Antibody replacements against a carrier domain

The target is a carrier domain-containing protein from Rhizocola hellebori: MVQDTISDVVIEILARHTGLAPEEITPSLYVRDDLGLDSIDAAEIMLVLEKRTGRRCEVDEARTINTVSDIIATISSGSTA

The starting antibody Fv, with heavy (HC) and light (LC) chains each numbered sequentially, is: VH: QVQLVQSGAEVKKPGSSVKVSCKASGGSFNNNQFSWVRQAPGQGLEWMGWINQKQDVQNYAQKFQGRVIITADESSNTAYMELNSLKSEDTAVYYCAKKLGRRRRRRRRRRRRSTFIWGQGTMVTVSS VL: DIVLTQTPLSLPVSLGDQASISCRSSQSFKLFNDDNVFHWYLQKPGQSPKLLIYKTSNRYSGVPDRFSGSGSGTDFTLKISRVEAEDLGVYFCSQFIFHIPITFGAGTKLELK

The two are predicted to dock like this:
């Protein structure tokens, strides 16, 4: 399904960035407190996501991202638009 | 401590190309991210582009799109910047910069910090 | 499209003075529930930029405590409590921008009166 495919892409990108195994990256994890990602990591990851998915995340959308599932939801919603 | 060592100065004719290398040593990081920035004499800093080799992604400033090629070799931890169709206004010092992050100490106790370190710069002079 | 505006562009000082340099971003944003962060660099003639302050207020290794950074949102400041001769040069602010990983201010030249 399209949402499941986007979830796999997000998890893969986060795994490559953090060095964690994909199995360690679950949707409920907080990007800052659990994955240790700061705003510079965030800008990097969102650029990679844009290049891989074609979905550009806007500034207003990025402000609400706190968890892995928030990333997935944000990218998925743009894909349906 | 991480160090970036760039290739030496070059003198080029208009219309030619230059390829500058940037070798990173002294650190262990999981991403191979490099940025390239230039500074014309007496001018400010101008970002040219960026590569993340682990993610297989490059991004170039629009001004340089089509003229710049940024690559990296993970095995040697070396990034390259090639600038084609050189003009006199491309005369500048070219810097590589690498994102530094600390390894997460037990993941829970220490946040990853993102900073950049810079190479020593490579003077490229374009003149007839 | 993102612009960092540094003020002043030139800052004449006497040794021992306090100095203050401002950097303003044309846009404010927060990524991963973390403020966008500013870095400060010093570039001496013939040298590459050297990191002074990362993530707004953190001094890089070996940077004297007379340097301090502060700010939030779009407005950021670098302060030097007592300027020394080795502090002279051009100061650049830098911001990690959502669609362009690194953006720089035009620089502030700290120079003797």
């Amino acid at each position: 399904m399209v949402q499941d495919t986007i979830s796999d892409v997000v998890i893969e990108i986060l795994a490559r960035h953090t060095g964690l195994a994909p199995e360690e990256i679950t949707p409920s994890l907080y990007v800052r407190d659990d994955l240790g990602l700061d705003s510079i990591d965030a800008a990097e990851i969102m650029l990679v996501l844009e290049k891989r998915t074609g979905r550009r995340c806007e500034v207003d959308e990025a402000r609400t991202i706190n968890t892995v599932s928030d990333i997935i939801a944000t990218i998925s919603s743009g894909s349906t638009a | 401590q991480v160090q970036l060592v760039q290739s030496g100065a070059e003198v080029k004719k208009p219309g030619s190309s230059v390829k500058v290398s940037c070798k990173a040593s002294g650190g262990s990081f999981n991403n191979n991210q490099f940025s390239w920035v230039r500074q014309a004499p007496g001018q400010g800093l101008e970002w040219m582009g960026w590569i993340n080799q682990k993610q297989d992604v490059q991004n170039y400033a629009q001004k340089f799109q089509g003229r710049v090629i940024i690559t990296a070799d993970e095995s040697s931890n070396t990034a390259y910047m090639e600038l084609n169709s050189l003009k006199s206004e491309d005369t500048a010092v070219y810097y590589c910069a690498k994102k530094l992050g600390r390894r997460r100490r037990r993941r829970r106790r220490r946040r990853r910090r993102s900073t950049f370190i810079w190479g020593q710069g490579t003077m490229v002079t374009v003149s007839s | 499209d993102i612009v960092l505006t540094q003020t002043p562009l030139s800052l004449p000082v006497s040794l021992g003075d306090q100095a203050s340099i401002s950097c303003r971003s044309s846009q404010s944003f927060k990524l991963f529930n973390d403020d966008n962060v500013f870095h400060w660099y010093l570039q001496k003639p013939g040298q590459s930029p050297k990191l002074l302050i990362y993530k707004t207020s953190n001094r890089y290794s070996g940077v004297p405590d007379r340097f301090s950074g502060s700010g939030s949102g779009t407005d950021f400041t670098l302060k030097i409590s007592r300027v020394e001769a080795e502090d002279l040069g051009v100061y650049f602010c830098s911001q990690f921008i959502f669609h362009i990983p690194i953006t720089f201010g035009a620089g502030t030249k700290l120079e003797l009166k």

Nothing here is measured experimentally; all structures and binding effects are computational predictions.

What happens with aspartate in place of HC Lys54, whose backbone hydrogen-bonds to target Arg16, and glycine in place of HC Arg102, which has no steady contact?

Prediction: The mutant is predicted to bind more tightly. HC Asp54 only grazes target Arg16, and HC Gly102 grazes His17 and Asp41. Removing positive charge near Arg16 may help, though neither replacement is tested alone. Both enter the reference, the best design so far, on which each new mutant is built and judged.

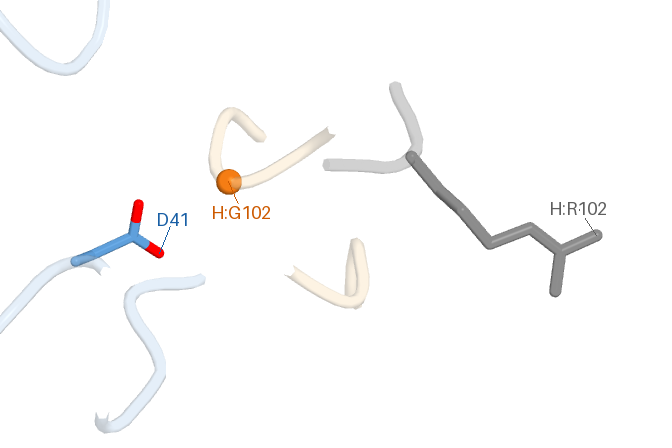
Glycine in place of HC Arg102 near target Asp41, with old side chains gray, new ones orange and target residues blue in all close-ups. Here and below, any dashes link polar atoms that lie close in one sampled model; only those that persist from model to model count as bonds in the text.

What about glutamate in place of HC Asp54, beside target Arg16, and tyrosine in place of LC Phe32, which nestles among target Val31, Leu37, Ala42, Ile45, Met46, Ile65 and Ile71?

Prediction: Predicted affinity is lower. HC Glu54 still grazes Arg16, but LC Tyr32 keeps only Val31 and Ala42 from that hydrophobic pocket and shifts toward target Arg32 and Ser39. Its hydroxyl probably suits the pocket poorly.

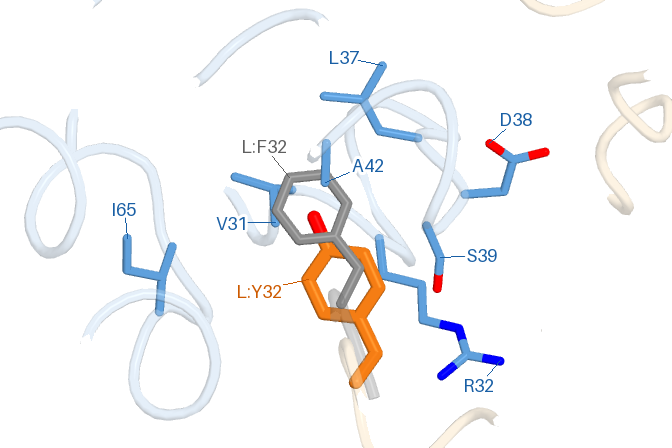
Tyrosine in place of LC Phe32, with target Val31, Arg32, Leu37 and Ala42.

How does the reference respond to serine in place of HC Asn52, which hydrogen-bonds to target Glu44, and lysine in place of HC Arg112, which brushes target Gly36 and Asp38?

Prediction: The pair is expected to reduce affinity. HC Ser52 loses the hydrogen bond and HC Lys112 has no steady partner. Serine may be too short to bond with Glu44.

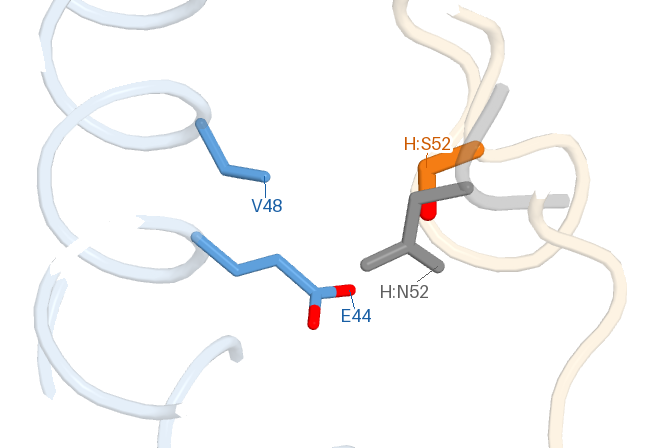
Serine in place of HC Asn52, with target Glu44 and Val48.

What follows from isoleucine in place of HC Arg103, which skims target His17 and Thr18, and tyrosine in place of HC Arg104, which makes no lasting contact?

Prediction: Predicted affinity hardly moves, so the reference stays. HC Ile103 packs against target Thr18 and Gly36, while HC Tyr104 finds no partner. Extra contact from this part of CDR-H3 brings no evident benefit.

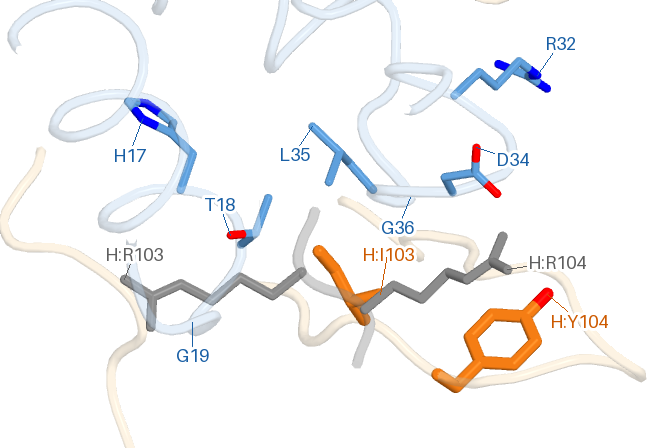
Isoleucine in place of HC Arg103 and tyrosine in place of HC Arg104, near target His17, Thr18 and Gly36.

HC Gln55 lies against target Ile13, Arg16 and Val48 and hydrogen-bonds to Ile13 and Arg52. What if the mutant has phenylalanine in place of HC Gln55 and tryptophan in place of the pocket residue LC Phe32?

Prediction: It is predicted to bind more weakly. HC Phe55 keeps the packing and adds target Glu12 but loses the hydrogen bonds. LC Trp32 touches the same residues as before. Either the lost bonds or crowding in the pocket could be responsible.

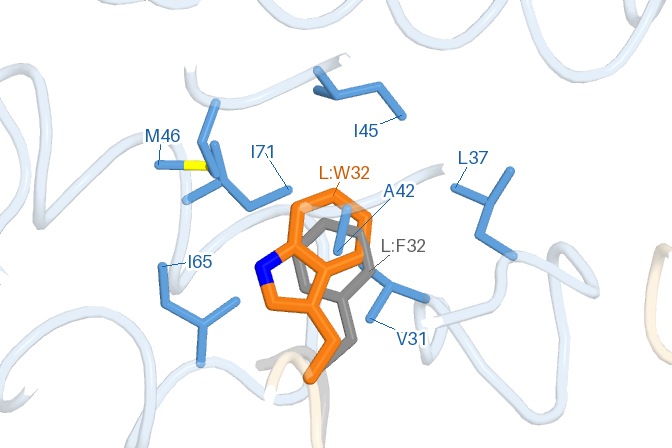
Tryptophan in place of LC Phe32 among target Val31, Leu37, Met46 and Ile71.

HC Asp54 and HC Gln58 graze target Arg16 and Lys51, respectively, and HC Ser114 hydrogen-bonds to target Asp38. What comes of phenylalanine in place of HC Asp54, asparagine in place of HC Gln58, glycine in place of HC Ser114 and histidine in place of LC Phe32 in the pocket?

Prediction: Predicted affinity decreases sharply, and no reliable binding arrangement emerges. A polar ring in the pocket and the missing serine hydroxyl are plausible causes, but the four effects cannot be separated.

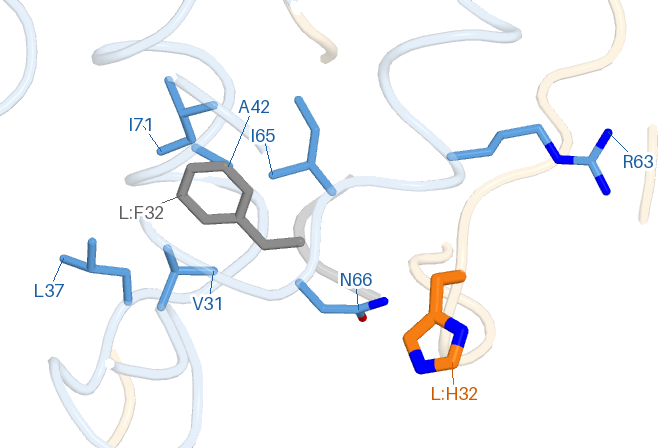
Histidine in place of LC Phe32, with target Val31, Leu37 and Ile65.

What is the effect of glycine in place of LC Lys55, which brushes target Asp38, and leucine in place of LC Phe98, which covers target Met46, Cys57, Glu58, Val59 and Ala62?

Prediction: The mutant is predicted to bind about as well, and is set aside. LC Gly55 loses contact, while LC Leu98 retains Met46, Glu58 and Val59. This patch apparently does not require a ring.

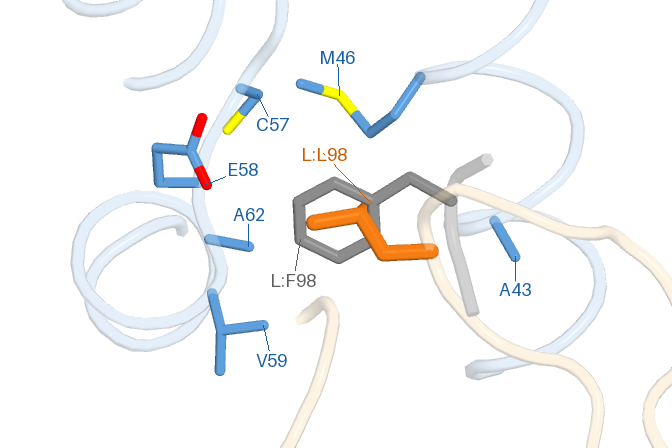
Leucine in place of LC Phe98, with target Met46, Glu58 and Val59.

HC Lys99 forms salt bridges with target Asp41 and Glu44, and HC Val57 rests on target Val48 and Lys51. What about threonine in place of HC Lys99, leucine in place of HC Val57, valine in place of HC Gln55 near target Ile13, and leucine in place of the unengaged HC Arg104?

Prediction: Together they are expected to reduce affinity. HC Thr99 and HC Leu104 have no steady contacts, HC Val55 keeps only Val48, and HC Leu57 packs as before. The lost salt bridges and reduced coverage at HC position 55 are the likeliest costs.

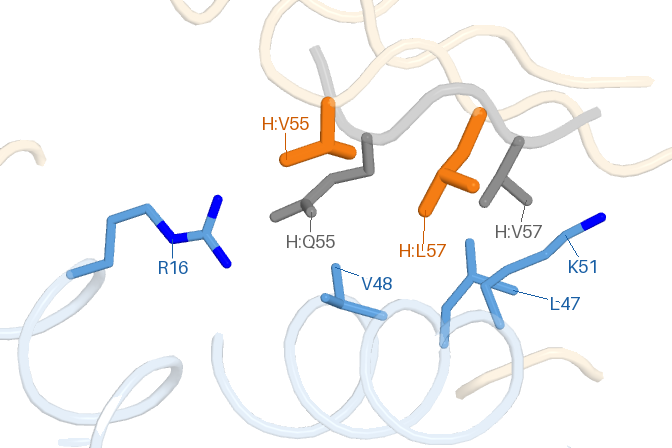
Valine in place of HC Gln55 and leucine in place of HC Val57, with target Arg16, Val48 and Lys51.

How does a mutant fare with asparagine in place of HC Gln33, which grazes target Glu44, and isoleucine in place of HC Arg106, which has no regular partner?

Prediction: Predicted affinity is essentially unchanged, and neither is kept. HC Asn33 hydrogen-bonds to Glu44 and HC Ile106 packs on target Leu20 and Leu35. The contacts do not explain the lack of gain.

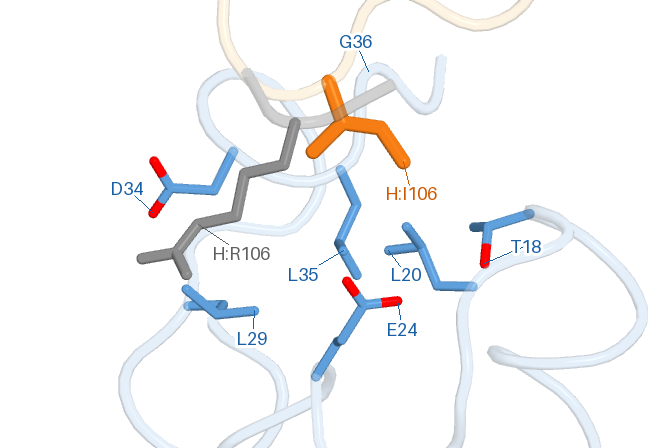
Isoleucine in place of HC Arg106, with target Leu20 and Leu35.

Target Ile40 is packed by LC Phe96 and brushed by HC Phe116, while LC Gln27 grazes target Val59 and LC Val37 grazes target Ser39. What results from leucine in place of LC Phe96, glutamine in place of HC Phe116, leucine in place of LC Gln27 and phenylalanine in place of LC Val37?

Prediction: Predicted affinity decreases. The three new LC residues all pack against the target, but HC Gln116 and HC Lys99 lose touch with Ile40. Thinner coverage of that hydrophobic side chain may contribute.

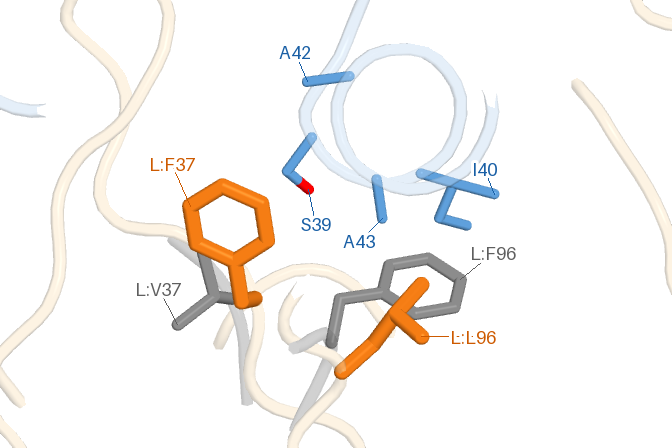
Leucine in place of LC Phe96 and phenylalanine in place of LC Val37, with target Ser39, Ile40 and Ala43.

What happens with lysine in place of HC Ser114, the partner of target Asp38, and methionine in place of LC His39, which rests on target Ile40?

Prediction: Little change in affinity is expected, and the reference stands. HC Lys114 trades hydrogen bonds for salt bridges with target Asp38 and Asp41, while LC Met39 loses contact. Gains and losses may cancel.

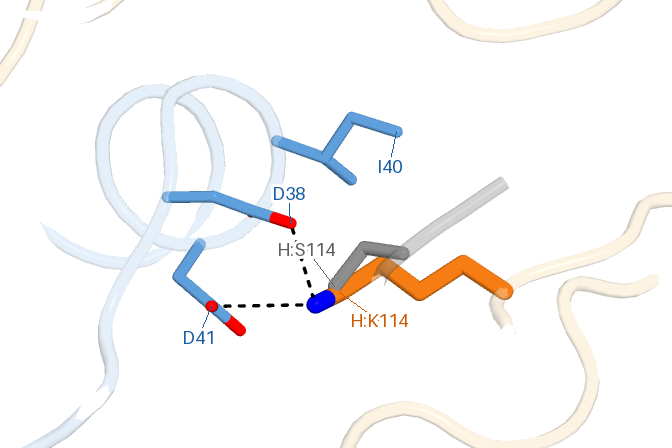
Lysine in place of HC Ser114, with target Asp38, Ile40 and Asp41.

Neither HC Asn30 nor HC Gly101 holds a steady contact. What about serine in place of HC Asn30, lysine in place of HC Gly101, threonine in place of HC Asp54 beside target Arg16, and isoleucine in place of LC Phe96 on target Ile40?

Prediction: The mutant is predicted to bind more tightly and becomes the reference. HC Lys101 forms salt bridges with target Asp38 and Asp41 and hydrogen-bonds to the Gly36 backbone. HC Thr54 packs on Arg16, HC Ser30 grazes that area, and LC Ile96 stays on Ile40. Added positive charge at the acidic patch is an attractive explanation, though unproven among four replacements.

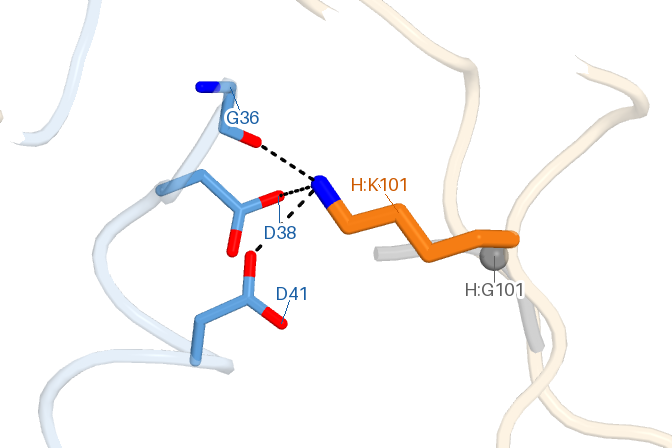
Lysine in place of HC Gly101, with target Gly36, Asp38 and Asp41.

What follows from leucine in place of HC Gln33, at the edge of target Glu44, and leucine in place of LC Ile100, which has no steady contact?

Prediction: Predicted affinity stays level, so neither is adopted. HC Leu33 packs on Glu44 as HC Trp50 loses that contact, perhaps an even exchange. LC Leu100 remains unengaged.

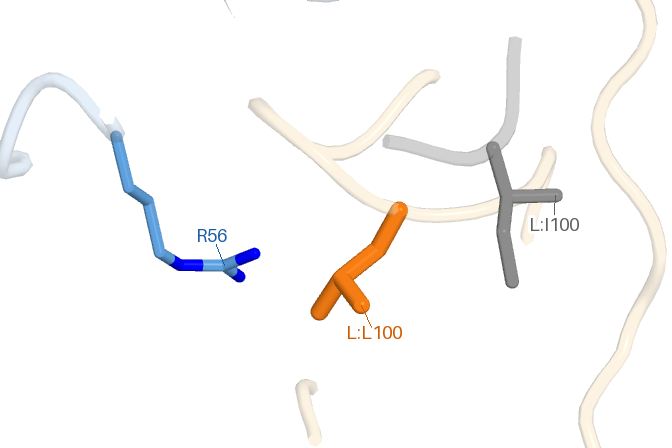
Leucine in place of LC Ile100, with target Arg56.

HC Arg108 forms a salt bridge with target Asp34, HC Arg110 skims target Asp33, Asp34 and Gly36, and the LC Asn36 backbone hydrogen-bonds to target Ser39. What comes of glycine in place of HC Arg108, histidine in place of HC Arg110, valine in place of LC Asn36 and lysine in place of HC Val57, which sits on target Val48 and Lys51?

Prediction: Predicted affinity is far lower, and the complex cannot be modelled with confidence. The mutant removes positive charge near aspartates and adds it beside Lys51, either of which could be costly.

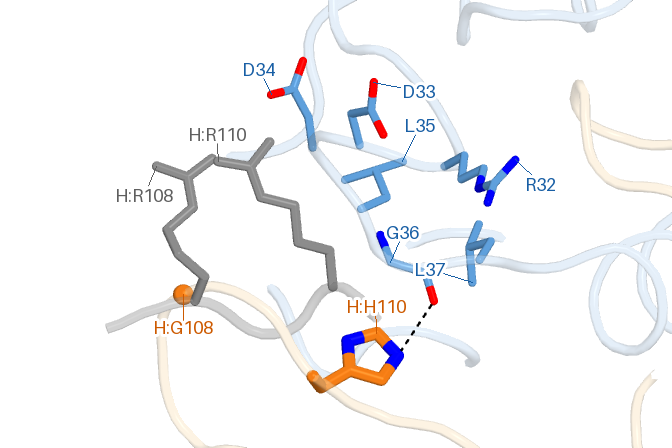
Histidine in place of HC Arg110 and glycine in place of HC Arg108, near target Asp33, Asp34 and Gly36.

What about lysine in place of HC Arg110 near target Asp33, arginine in place of HC Ser114 at target Asp38, tyrosine in place of LC Phe29 on target Val59, and aspartate in place of LC Asn36 at target Ser39?

Prediction: This mutant is predicted to bind more weakly. LC Tyr29 keeps its contact, but LC Asp36 loses the hydrogen bond, and HC Lys110 and HC Arg114 find no steady partners. HC Lys101 also lets go of target Gly36 and Asp38. Positive charge seems to help only where it reaches the acidic residues.

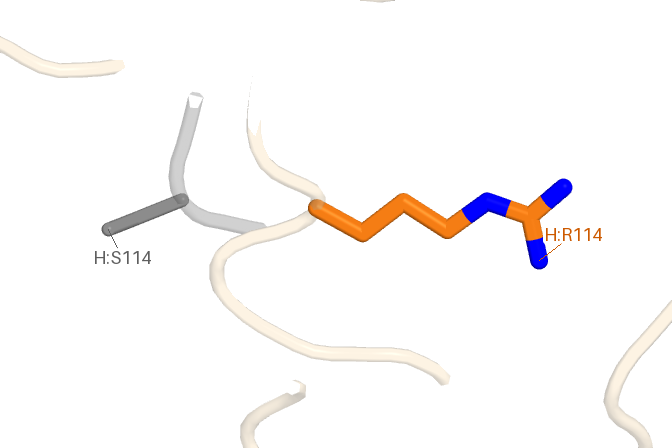
Arginine in place of HC Ser114, with no target residue near enough to be drawn.

What is the effect of leucine in place of HC Gln33, beside target Glu44, with phenylalanine in place of HC Gln55, which lies on target Ile13, Arg16 and Val48?

Prediction: The pair is expected to enhance affinity, and both join the reference. HC Leu33 packs on Glu44, while HC Phe55 gives up the hydrogen bond to Ile13 but covers Ile13, Arg16, His17 and Val48. Since HC Leu33 brought no gain earlier, the ring on this partly hydrophobic surface is the likelier contributor. That also casts suspicion on LC Trp32 in the earlier pairing with HC Phe55.

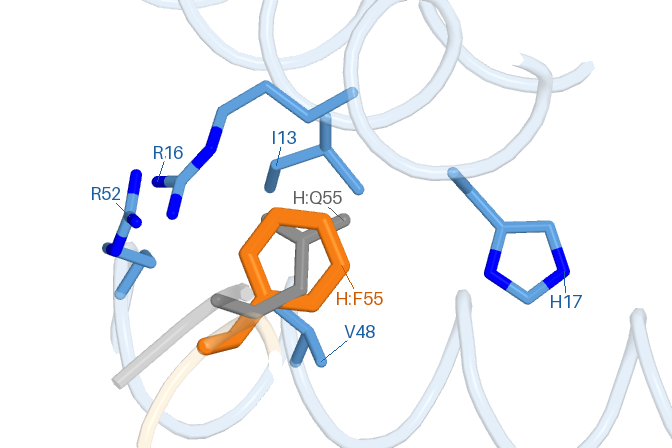
Phenylalanine in place of HC Gln55, with target Ile13, Arg16, His17 and Val48.

How does the reference respond to serine in place of LC Phe98, which covers target Met46, Cys57, Val59 and Ala62, and leucine in place of the unengaged LC Ile100?

Prediction: Predicted affinity is about the same, and the reference is retained. LC Ser98 only skims the patch and LC Leu100 still has no partner. New backbone hydrogen bonds from LC Phe32 and LC Asn33 to target Ala62 and Arg63 may compensate.

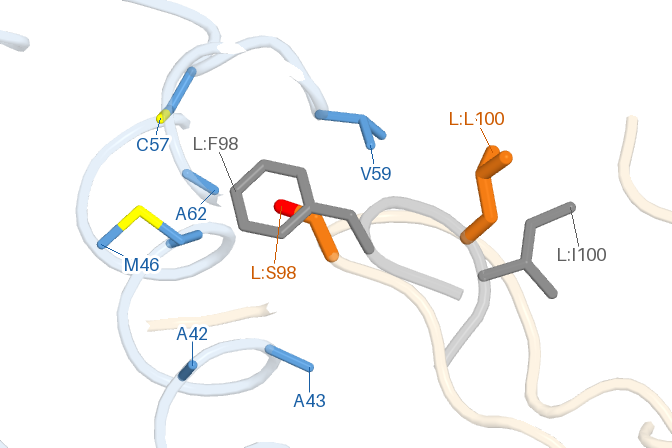
Serine in place of LC Phe98 and leucine in place of LC Ile100, with target Met46, Cys57 and Val59.

What happens with tyrosine in place of HC Ser114, which hydrogen-bonds to target Asp38, and leucine in place of LC Phe32 in the hydrophobic pocket?

Prediction: The mutant is predicted to bind much more weakly. HC Tyr114 keeps contact with target Ile40 but loses the Asp38 bonds, and LC Leu32 no longer reaches target Leu37, Met46 or Ile71. An underfilled pocket and the lost bonds probably both matter.

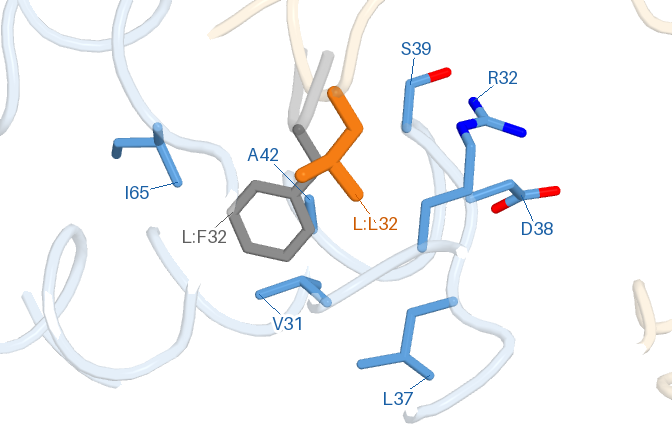
Leucine in place of LC Phe32, with target Val31, Leu37, Ala42 and Ile65.

The best design overall is the last reference, carrying HC Ser30, Leu33, Thr54, Phe55, Lys101 and Gly102 and LC Ile96. Its predicted affinity is far higher than the start's, with moderate confidence in the modelled interface. Its sequence is: VH: QVQLVQSGAEVKKPGSSVKVSCKASGGSFSNNLFSWVRQAPGQGLEWMGWINQTFDVQNYAQKFQGRVIITADESSNTAYMELNSLKSEDTAVYYCAKKLKGRRRRRRRRRRRSTFIWGQGTMVTVSS VL: DIVLTQTPLSLPVSLGDQASISCRSSQSFKLFNDDNVFHWYLQKPGQSPKLLIYKTSNRYSGVPDRFSGSGSGTDFTLKISRVEAEDLGVYFCSQIIFHIPITFGAGTKLELK

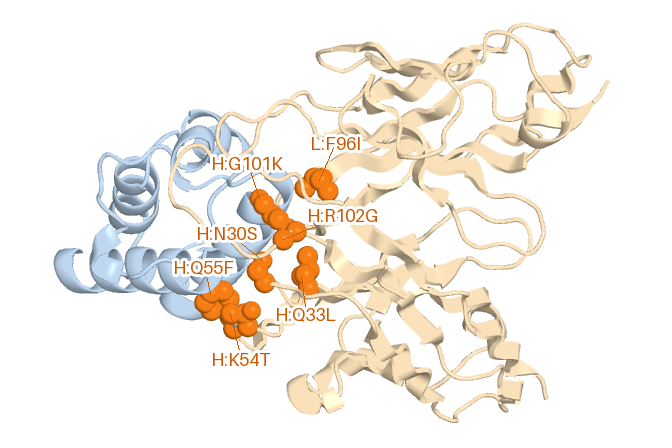
The final complex, with the target pale blue, the binder pale orange and side chains that differ from the start as orange spheres.

The predictions favor phenylalanine at LC position 32, in the pocket lined by target Val31, Leu37, Ala42, Met46, Ile65 and Ile71. Every mutant replacing it has lower predicted affinity, although each carries other replacements too. At target Asp38, Asp41 and Glu44, they favor lysines at HC positions 99 and 101, supported by hydrogen bonds from HC Asn52 and HC Ser114. They also favor a ring at HC position 55 over target Ile13 and Val48, a small residue at HC position 54, and hydrophobic cover for target Ile40. LC position 98 and HC positions 103 to 106 appear more tolerant.

The predictions argue against polar or differently sized residues in the pocket, losing bonds to the acidic patch, and probably placing lysine beside target Arg16 or Lys51.